The target is N-acetylmuramoyl-L-alanine amidase from Streptosporangiales, possibly a single domain of it.

Target sequence: MTINIVKRSAWNARPPRDPDAVVKVPWSKRIEFVVHHTEGPTTQTPREIQDFHMDERGWNDIGYNFLVRDDGTVYEGRGWDVRGAHATDHNVSGIGCSYIGMNSPTDAVKMAIRALYDEACAKAGRTLAKRAHLQVGNTDCPGTKLLAWVEAGMPVPAAAGADLPSDDDRLA

Starting antibody Fv, numbered sequentially along each chain, VH and VL: VH: EVQLVQSGAEVKKPGSSVKVSCKASGYISTLNGVHWVRQAPGQGLEWIGEIYLEYGITNYNQKFKDRATLTVDKSTSTAYMELSSLRSEDTAVYYCARDYISDDTEGTSLIWGQGTLVTVSS VL: DIQMTQSPSSVSASVGDRVTITCKASQGIDNFLAWYQQKPGKSPKLLIYAANNLQSGVPSRFSDSGSGTDFTLTISSLQPEDFATYFCQQEKSPEVTFGGGTKVEIK

Here is the predicted structure of the unmutated complex.
């Protein structure tokens, strides 16, 4: 319990279209954490994303379990305990977390996603597999930069000013 | 339909080790987990641990953590449970059970192998 | 971990009897409970999953009730093939735990 999550009421979420269609998922069935992007503007709000999923896709609710904005703010989507609509056949096994943006994730986004991953593992009492959407589906989501970061094991960026060797493509 | 076929019965001396195999047809997905459960004669079911293929990470019942090792050979779709430092109270039928997780909530949770009798005696 | 307490440990019954078996969890498990039947020398067979879902091919005389911590399996009219041992299993947490079992014997 170490992450500040902006609850649904704080972003004026709509209730699920059909409350009886909400499926609870036990931690015994959570084995992976799946990273997405919205492939939309970084300024898009969780409510706008929810409206699109519900009104255009006809889904019961926003599809992601959690969303993360460029400044590292974490939003509750469907939450920890509910089946998502983020990756076919992986909505029970996986907690879906989406970067609100395209292919330019900030260090704040990476830190927030990794913190959510660590919290998921703590709640489950097991290590969850680190996955990108395209690793579990036929898609380009979550873009090349988040994919590479997930494949590297979701490394935590060093604190601001630390000389973490960017063992990636640039050195400080 | 998934089938789990386990290795044959074993007779072991105290202090030795046993390695039980569990071969799955269609055991090829990251969504498959294998649980190991044992049942001593006339007793209930006791969970030993689990392994999920994708991340190779195991989770053990603390009672067995120092003596049990779970592994998977992806190339043969075979899971293994090795139990070391055997004692007479380890005499039991050892089951593997496959858990497959999908979006469908109406499917079965576990599919069980036929069991492997391990007898520990001098 | 979540402890499962099952009672009775055995019951003697006749064909046609109504049999009830109870299972208590040490903490709330919502509806994440399964029931199994096991005959001598055989592996467990799934009867009911997620507390309210009868597995395909299982006769309708099997049912359960309850949620949270207290659950009951009912066999409404016992048949000769129902003499077996029955186990509950919690599905809430990854560390799987089982009830101690209930042996249903012919009277």
């Amino acid at each position: 319990m170490t992450i500040n999550i902006v609850k649904r009421s704080a972003w004026n979420a709509r209730p699920p279209r059909d409350p009886d269609a909400v499926v609870k998922v036990p931690w015994s069935k959570r084995i992976e954490f799946v990273v997405h992007h919205t492939e939309g503007p970084t300024t898009q709000t969780p409510r706008e994303i929810q409206d699109f999923h519900m009104d255009e896709r006809g889904w019961n609710d926003i599809g992601y379990n959690f969303l993360v904005r460029d400044d590292g703010t974490v939003y509750e989507g469907r939450g920890w305990d509910v089946r998502g609509a983020h990756a076919t056949d992986h909505n029970v096994s996986g907690i879906g977390c989406s970067y609100i943006g395209m292919n330019s994730p900030t260090d704040a986004v990476k830190m927030a996603i990794r913190a959510l991953y660590d919290e998921a593992c703590a709640k489950a009492g097991r290590t969850l597999a680190k996955r990108a959407h395209l690793q579990v589906g036929n898609t380009d989501c979550p873009g090349t930069k988040l994919l590479a970061w997930v494949e590297a094991g979701m490394p935590v960026p060093a604190a601001a000013g630390a000389d973490l060797p960017s063992d990636d493509d640039r050195l400080a | 339909e998934v089938q789990l076929v386990q290795s044959g019965a074993e007779v072991k001396k105290p202090g030795s080790s046993v390695k039980v195999s569990c071969k799955a047809s269609g055991y090829i997905s990251t969504l498959n987990g294998v649980h190991w459960v044992r049942q001593a004669p006339g007793q209930g079911l006791e969970w030993i641990g689990e392994i999920y293929l994708e991340y190779g990470i195991t989770n053990y019942n603390q009672k067995f953590k120092d003596r049990a090792t779970l592994t998977v050979d992806k190339s043969t779709s075979t899971a293994y449970m090795e139990l070391s430092s055997l004692r007479s109270e380890d005499t039991a039928v050892y089951y593997c059970a496959r858990d497959y997780i999908s979006d469908d909530t109406e499917g079965t949770s576990l599919i069980w192998g036929q069991g492997t009798l391990v007898t520990v005696s001098s | 971990d979540i402890q499962m307490t099952q009672s009775p440990s055995s019951v003697s019954a006749s064909v046609g009897d109504r049999v009830t078996i109870t299972c208590k969890a040490s903490q709330g498990i919502d509806n994440f409970l399964a029931w199994y039947q096991q005959k001598p020398g055989k592996s467990p067979k799934l009867l009911i999953y997620a507390a309210n879902n009868l597995q395909s091919g299982v006769p309708s005389r099997f049912s359960d009730s309850g949620s949270g911590t207290d659950f009951t399996l009912t066999i409404s009219s016992l048949q000769p093939e129902d003499f077996a041992t029955y186990f509950c299993q919690q599905e809430k947490s990854p560390e799987v735990t089982f009830g101690g079992g209930t042996k249903v014997e012919i009277k």

All structures and effects on binding are computed, so they are plausible estimates rather than measurements.

## Variant 1: VH L31N + VH I101Q

Two aliphatic residues become amides. In the starting design, the first template, VH L31 rests on target H90, and VH I101 lies among target K29, I31, V92 and S93. According to the prediction, the pair makes the binder far worse at holding the target, and the template stays.

VH N31 hydrogen-bonds to the target's D89 backbone and touches its S93, while VH Y52 gains a bond to its S28 backbone. VH Q101 keeps only target V92. The new polar bonds probably fail to repay the lost nonpolar packing.

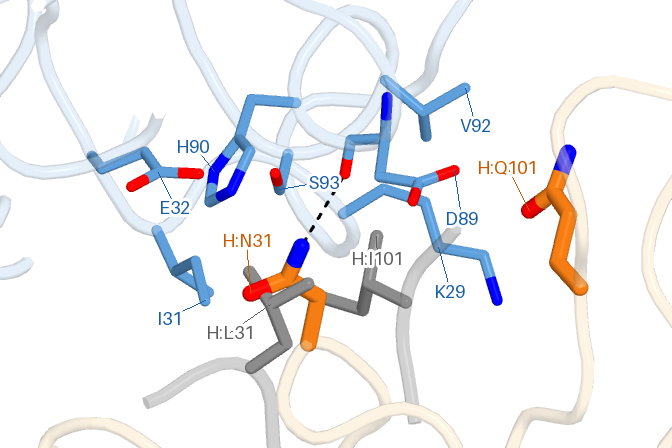
VH L31N + VH I101Q, with old side chains gray, new ones orange, and target residues, including I31, D89, H90 and V92, blue. Each close-up shows one of several predicted models, with close polar atoms joined by dashes; a bond that most other predictions lack is treated as absent in the text.

## Variant 2: VH D103Y + VL F32R

VH D103, in CDR-H3, hydrogen-bonds to target R83, N91 and the backbone from D89 to V92. VL F32, in CDR-L1, covers target K24, V25 and P26. The predicted binding outlook is strongly negative, and the pair is dropped.

The variant cannot be placed reliably on the target, so its contacts are unknown. Tyrosine may be too large for the aspartate's polar niche, and arginine may be repelled by target K24.

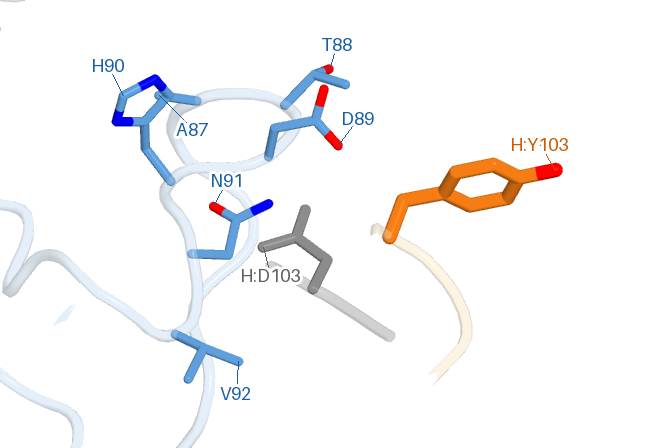
VH D103Y, laid onto the template's pose, beside target residues A87 to V92.

## Variant 3: VL P94T

VL P94, in CDR-L3, sits against target W27, S28 and R126. With threonine, the predicted interface is about as good as that of the template, which is retained.

VL T94 hydrogen-bonds to target R126 and the A124 backbone but packs only against R126, while VH T105 meets target K29. Polar gains appear to balance lost packing.

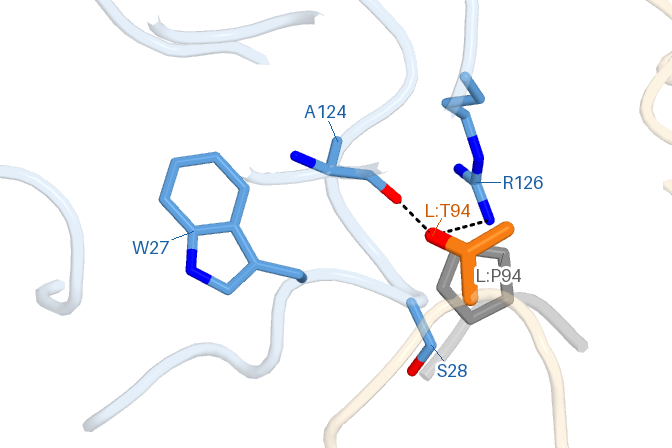
VL P94T with target W27, S28, A124 and R126.

## Variant 4: VH E54I + VL F32T

Here VH E54, which has no stable target contact, changes along with the ring that covers target K24 to P26. Predicted binding is greatly diminished, and neither mutation is kept.

No dependable arrangement of the complex emerges. Losing the broad aromatic face is a plausible cause, although the VH mutation may contribute.

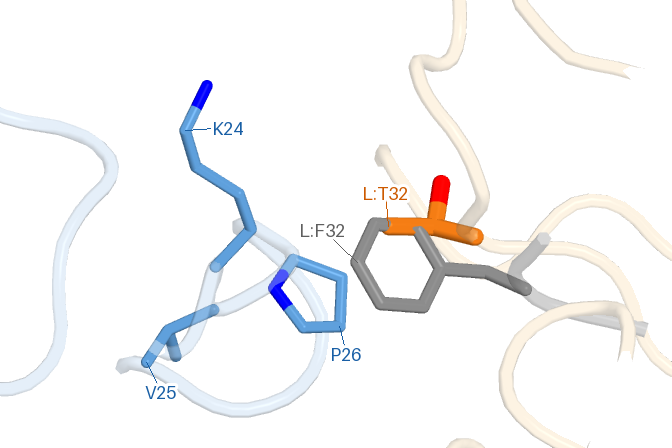
VL F32T with target K24, V25 and P26.

## Variant 5: VL F32M + VL P94W

The original phenylalanine spans target K24 to P26, and the proline touches target W27, S28 and R126. In this variant, the modelled association is weaker than in the template, which stands.

VL M32 retains only target P26, and VL W94 only target R126. VH T105 reaches target K29, but VL K92 loses its backbone hydrogen bonds to target W27 and S28. The bulky tryptophan may displace CDR-L3, while methionine seems an incomplete substitute for a flat ring.

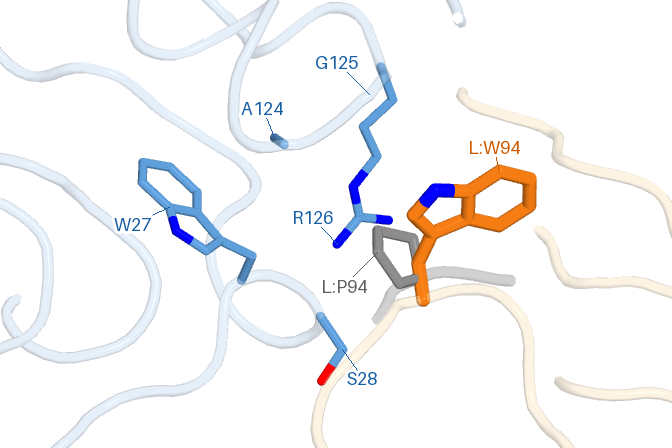
VL P94W with target W27, S28 and A124 to R126.

## Variant 6: VL V96L

VL V96 lies in CDR-L3 without a lasting target contact. According to the prediction, leucine makes the binder better at holding the target, and this variant becomes the template.

VL L96 has no steady contact either, but VH I57 now meets target I31, and VH T105 meets target K29. The effect is presumably indirect, with the larger side chain adjusting how the VH and VL loops sit together.

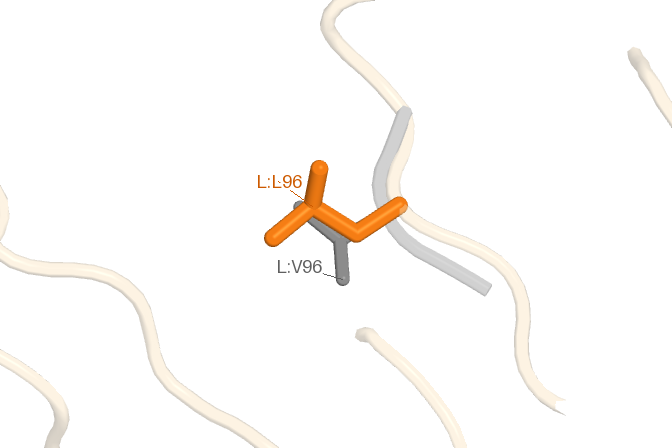
VL V96L, with no target residue near enough to be drawn.

## Variant 7: VH D103I

In the template, VH D103 hydrogen-bonds to target R83 and the D89 to N91 loop. The computed outlook for binding with isoleucine is strongly negative, so aspartate stays.

VH I103 merely leans on target D89. The hydrogen bonds vanish, as does the contact of VH T105 with target K29. This single mutation suggests that a carboxylate's ability to accept hydrogen bonds outweighs the cost of lying near the like charge of target D89.

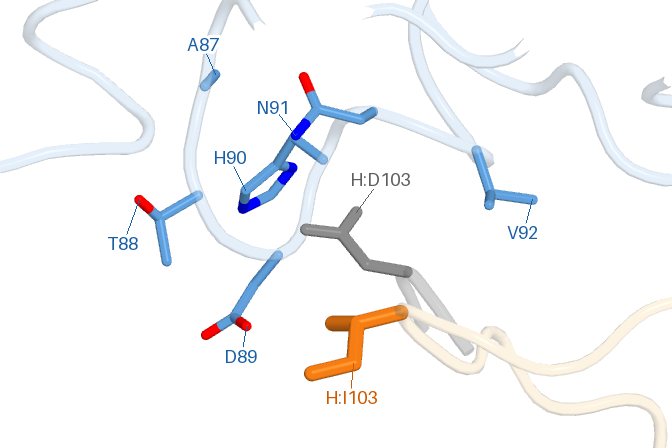
VH D103I with target residues A87 to V92.

## Variant 8: VH Y52V + VL K92E

VH Y52, in CDR-H2, touches target I31, while VL K92 pairs backbone to backbone with target W27 and S28. The predicted interface is better than the template's, and both mutations are carried forward.

The new residues preserve those contacts. VH Y55 and VH I57 leave target I31, the former to hydrogen-bond with target R131 and the latter to lie on target T127 and A129. VH T105 leaves target K29. The smaller valine may let CDR-H2 resettle, and glutamate may suit a target surface bearing K24 and K29, but their contributions cannot be separated.

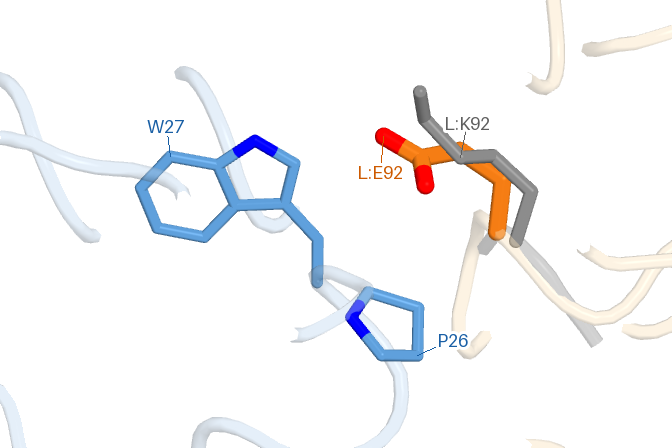
VL K92E with target P26 and W27.

## Variant 9: VH I101T + VH D103R

Both mutations fall in CDR-H3, where VH I101 contacts target K29, I31 and S93, and VH D103 bonds to the target's D89 to V92 loop. Binding is predicted to diminish, and the template is unchanged.

VH T101 hydrogen-bonds to target K29, and VH T108 to target S28, but VH R103 only grazes target D89 and V92. The new bonds apparently cannot replace the isoleucine's packing and the aspartate's network.

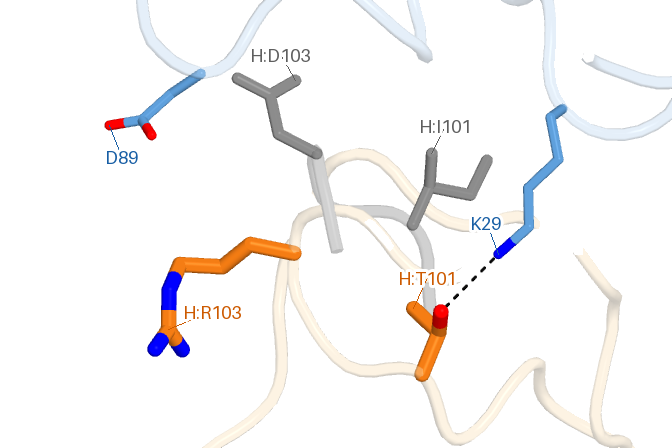
VH I101T + VH D103R near target K29 and D89, with the old binder laid onto the new pose.

## Variant 10: VH N32S + VL P94L

VH N32 has no consistent partner on the target, whereas VL P94 now touches target S28, A124 and R126. The variant is expected to bind more weakly than the template and is set aside.

VH S32 also lacks a partner, VL L94 keeps only target R126, and VH N59 loses its hydrogen bond to the target's G125 backbone. Leucine may fit this spot less well than the more compact proline or threonine.

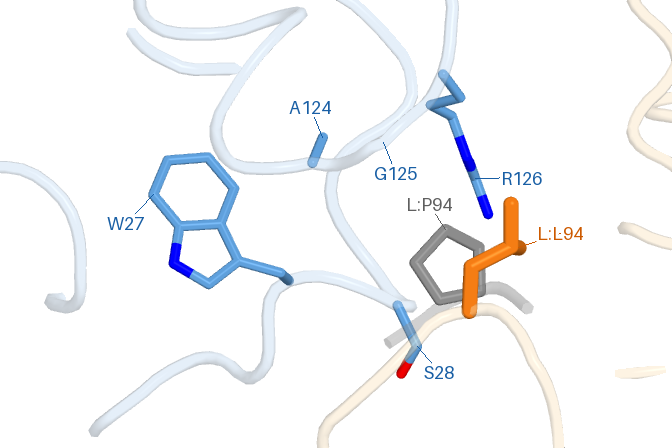
VL P94L with target W27, S28 and A124 to R126.

## Variant 11: VH T108E

VH T108, in CDR-H3, just brushes target K29. According to the prediction, glutamate leaves the binder about as good at holding the target, and it is not adopted.

VH E108 makes a backbone hydrogen bond to target K29, but no salt bridge appears. An added acid may offer little when VH D99 already pairs with that lysine.

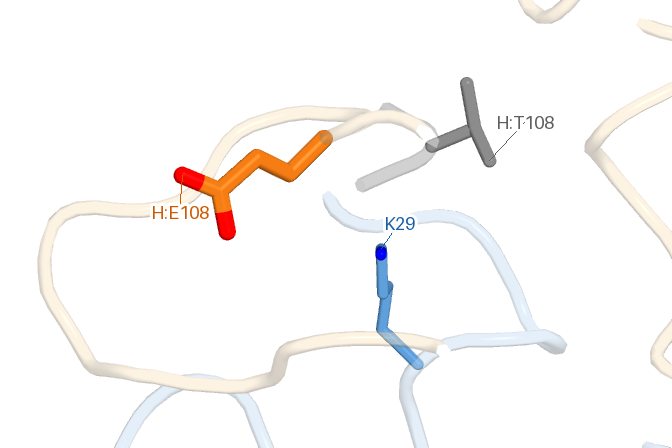
VH T108E with target K29.

## Variant 12: VH I57V + VL E92A

Both side chains shrink. VH I57 lies on target T127 and A129, and VL E92 pairs with the backbone of target W27 and S28. The predicted binding outlook is negative, so the template stays.

VL A92 preserves the backbone pairing, while VH V57 no longer reaches target A129. The shorter reach, the loss of negative charge, or both could be responsible.

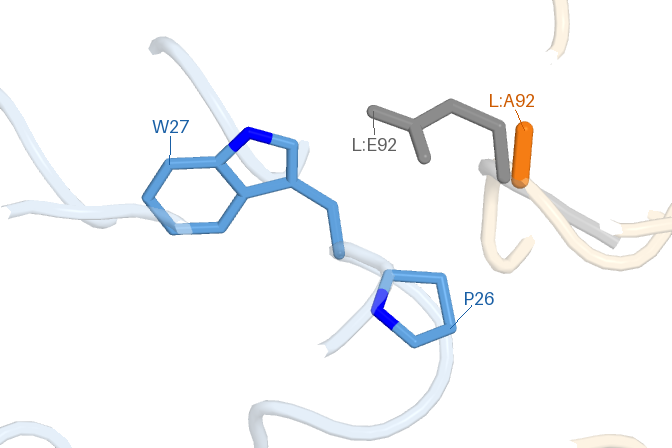
VL E92A with target P26 and W27.

## Variant 13: VH V52I + VL E92D

These conservative mutations alter the valine on target I31 and the glutamate paired with target W27 and S28. The modelled interface is roughly equal to that of the template, which is kept.

The contacts are unchanged. Both positions seem to tolerate a difference of one carbon when their chemical character is preserved.

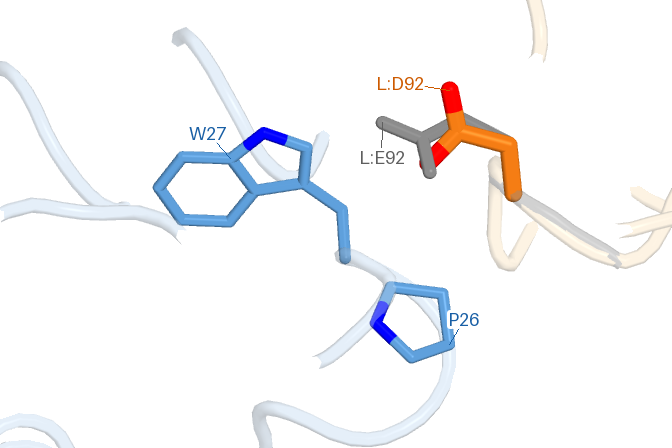
VL E92D with target P26 and W27.

## Variant 14: VH D104N + VL P94T

Here threonine again replaces the proline on target S28, A124 and R126, while VH D104, with no stable target contact, loses its charge. Computed binding is diminished, and the pair is discarded.

VL T94 bonds to the target's A124 backbone and touches its R126, while VH N104 gains no contact. Since VL P94T alone is neutral in an earlier template, suspicion falls on VH D104N, though the contacts do not show why and the template has since changed.

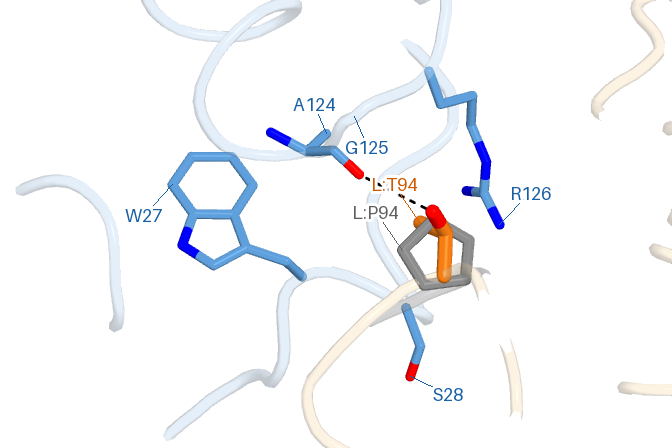
VL P94T with target W27, S28 and A124 to R126.

## Variant 15: VH D103T + VL F32T

Threonines replace the aspartate bonded to target D89 to V92 and the ring over target K24 to P26. In this variant, predicted binding is far weaker than in the template, which remains.

VH T103 only skims target D89 and V92, and VL T32 keeps just target P26, which VL E92 now touches too. VH I101 loses target S93, and VH D104 approaches the like charge of target D89. A small hydroxyl side chain apparently reproduces neither the carboxylate's bonding nor the ring's coverage.

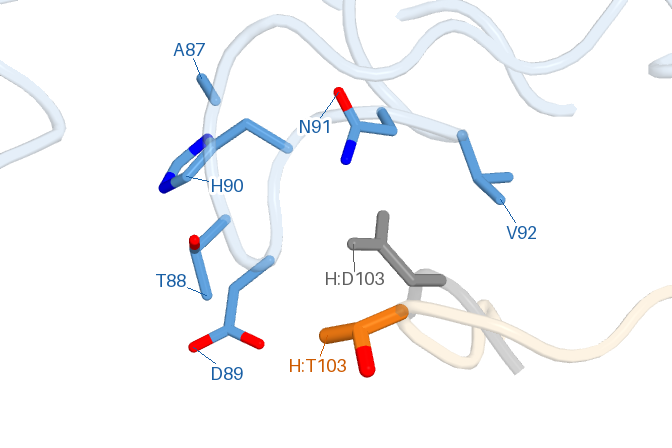
VH D103T with target residues A87 to V92.

## Variant 16: VL E91T

VL E91, in CDR-L3, hydrogen-bonds through its backbone to target S28. According to the prediction, threonine makes the binder no better or worse at holding the target, and the template stands.

VL T91 makes the same bond, which probably explains the tolerance, since a main-chain contact can survive a change of side chain.

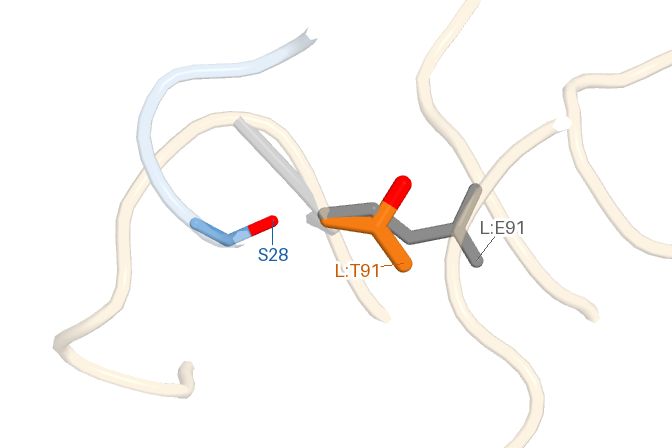
VL E91T with target S28.

## Variant 17: VH G33L + VH I57L

VH G33, in CDR-H1, has no persistent target contact, and VH I57 rests on target T127 and A129. The predicted binding outlook is positive, and both leucines enter the template.

VH L33 lightly touches target S28, I31 and R126, while VH L57 keeps only target A129. Hydrogen bonds from VH N59 to target G125 and from VH D103 to target V92 disappear. VH L33 may fill space that glycine leaves empty, but the contacts do not clearly explain the gain or assign it to either mutation.

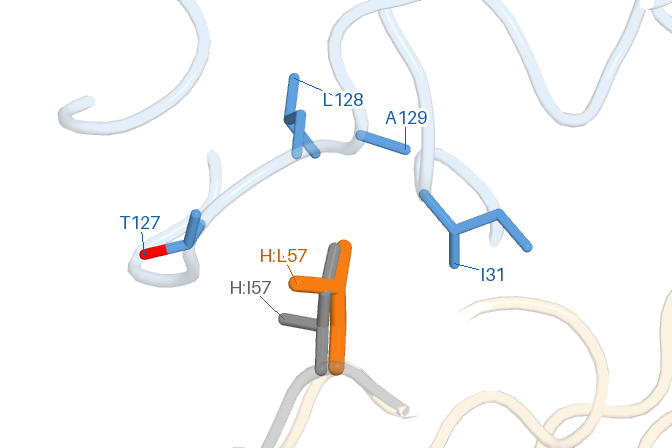
VH I57L with target I31, T127, L128 and A129.

## The resulting design

Variant 17 is the best design overall, with predicted binding far better than at the start. It carries VH G33L + VH Y52V + VH I57L + VL K92E + VL V96L.

Final sequence: VH: EVQLVQSGAEVKKPGSSVKVSCKASGYISTLNLVHWVRQAPGQGLEWIGEIVLEYGLTNYNQKFKDRATLTVDKSTSTAYMELSSLRSEDTAVYYCARDYISDDTEGTSLIWGQGTLVTVSS VL: DIQMTQSPSSVSASVGDRVTITCKASQGIDNFLAWYQQKPGKSPKLLIYAANNLQSGVPSRFSDSGSGTDFTLTISSLQPEDFATYFCQQEESPELTFGGGTKVEIK

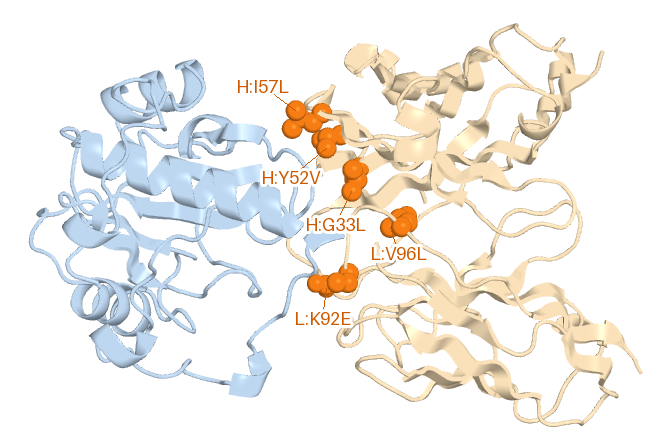
The whole final complex, with the target pale blue, the binder pale orange and side chains that differ from the start as orange spheres.

## What the target favors

The predictions favor aspartate at VH 103, hydrogen-bonded to the target's D89 to N91 loop. They also favor isoleucine at VH 101 against target I31 and V92, and phenylalanine at VL 32 over target K24 to P26, although these two are tested only in paired mutations. Around them, acids meet the target's basic residues: VH E50 pairs with R126, VH D99 with K29, and VL D30 with K24.

VL 91 and VL 92 hold the target's W27 and S28 segment through the backbone and allow some variety, with an acid at VL 92 in the best designs. VL 94 suits proline, and perhaps threonine. The predicted gains come with leucine at VL 96 and, in paired mutations, aliphatic residues at VH 33, 52 and 57, near target I31 and A129.

The predictions argue against replacing VH D103, trading broad nonpolar contacts for scattered hydrogen bonds, and placing bulky side chains at VL 94.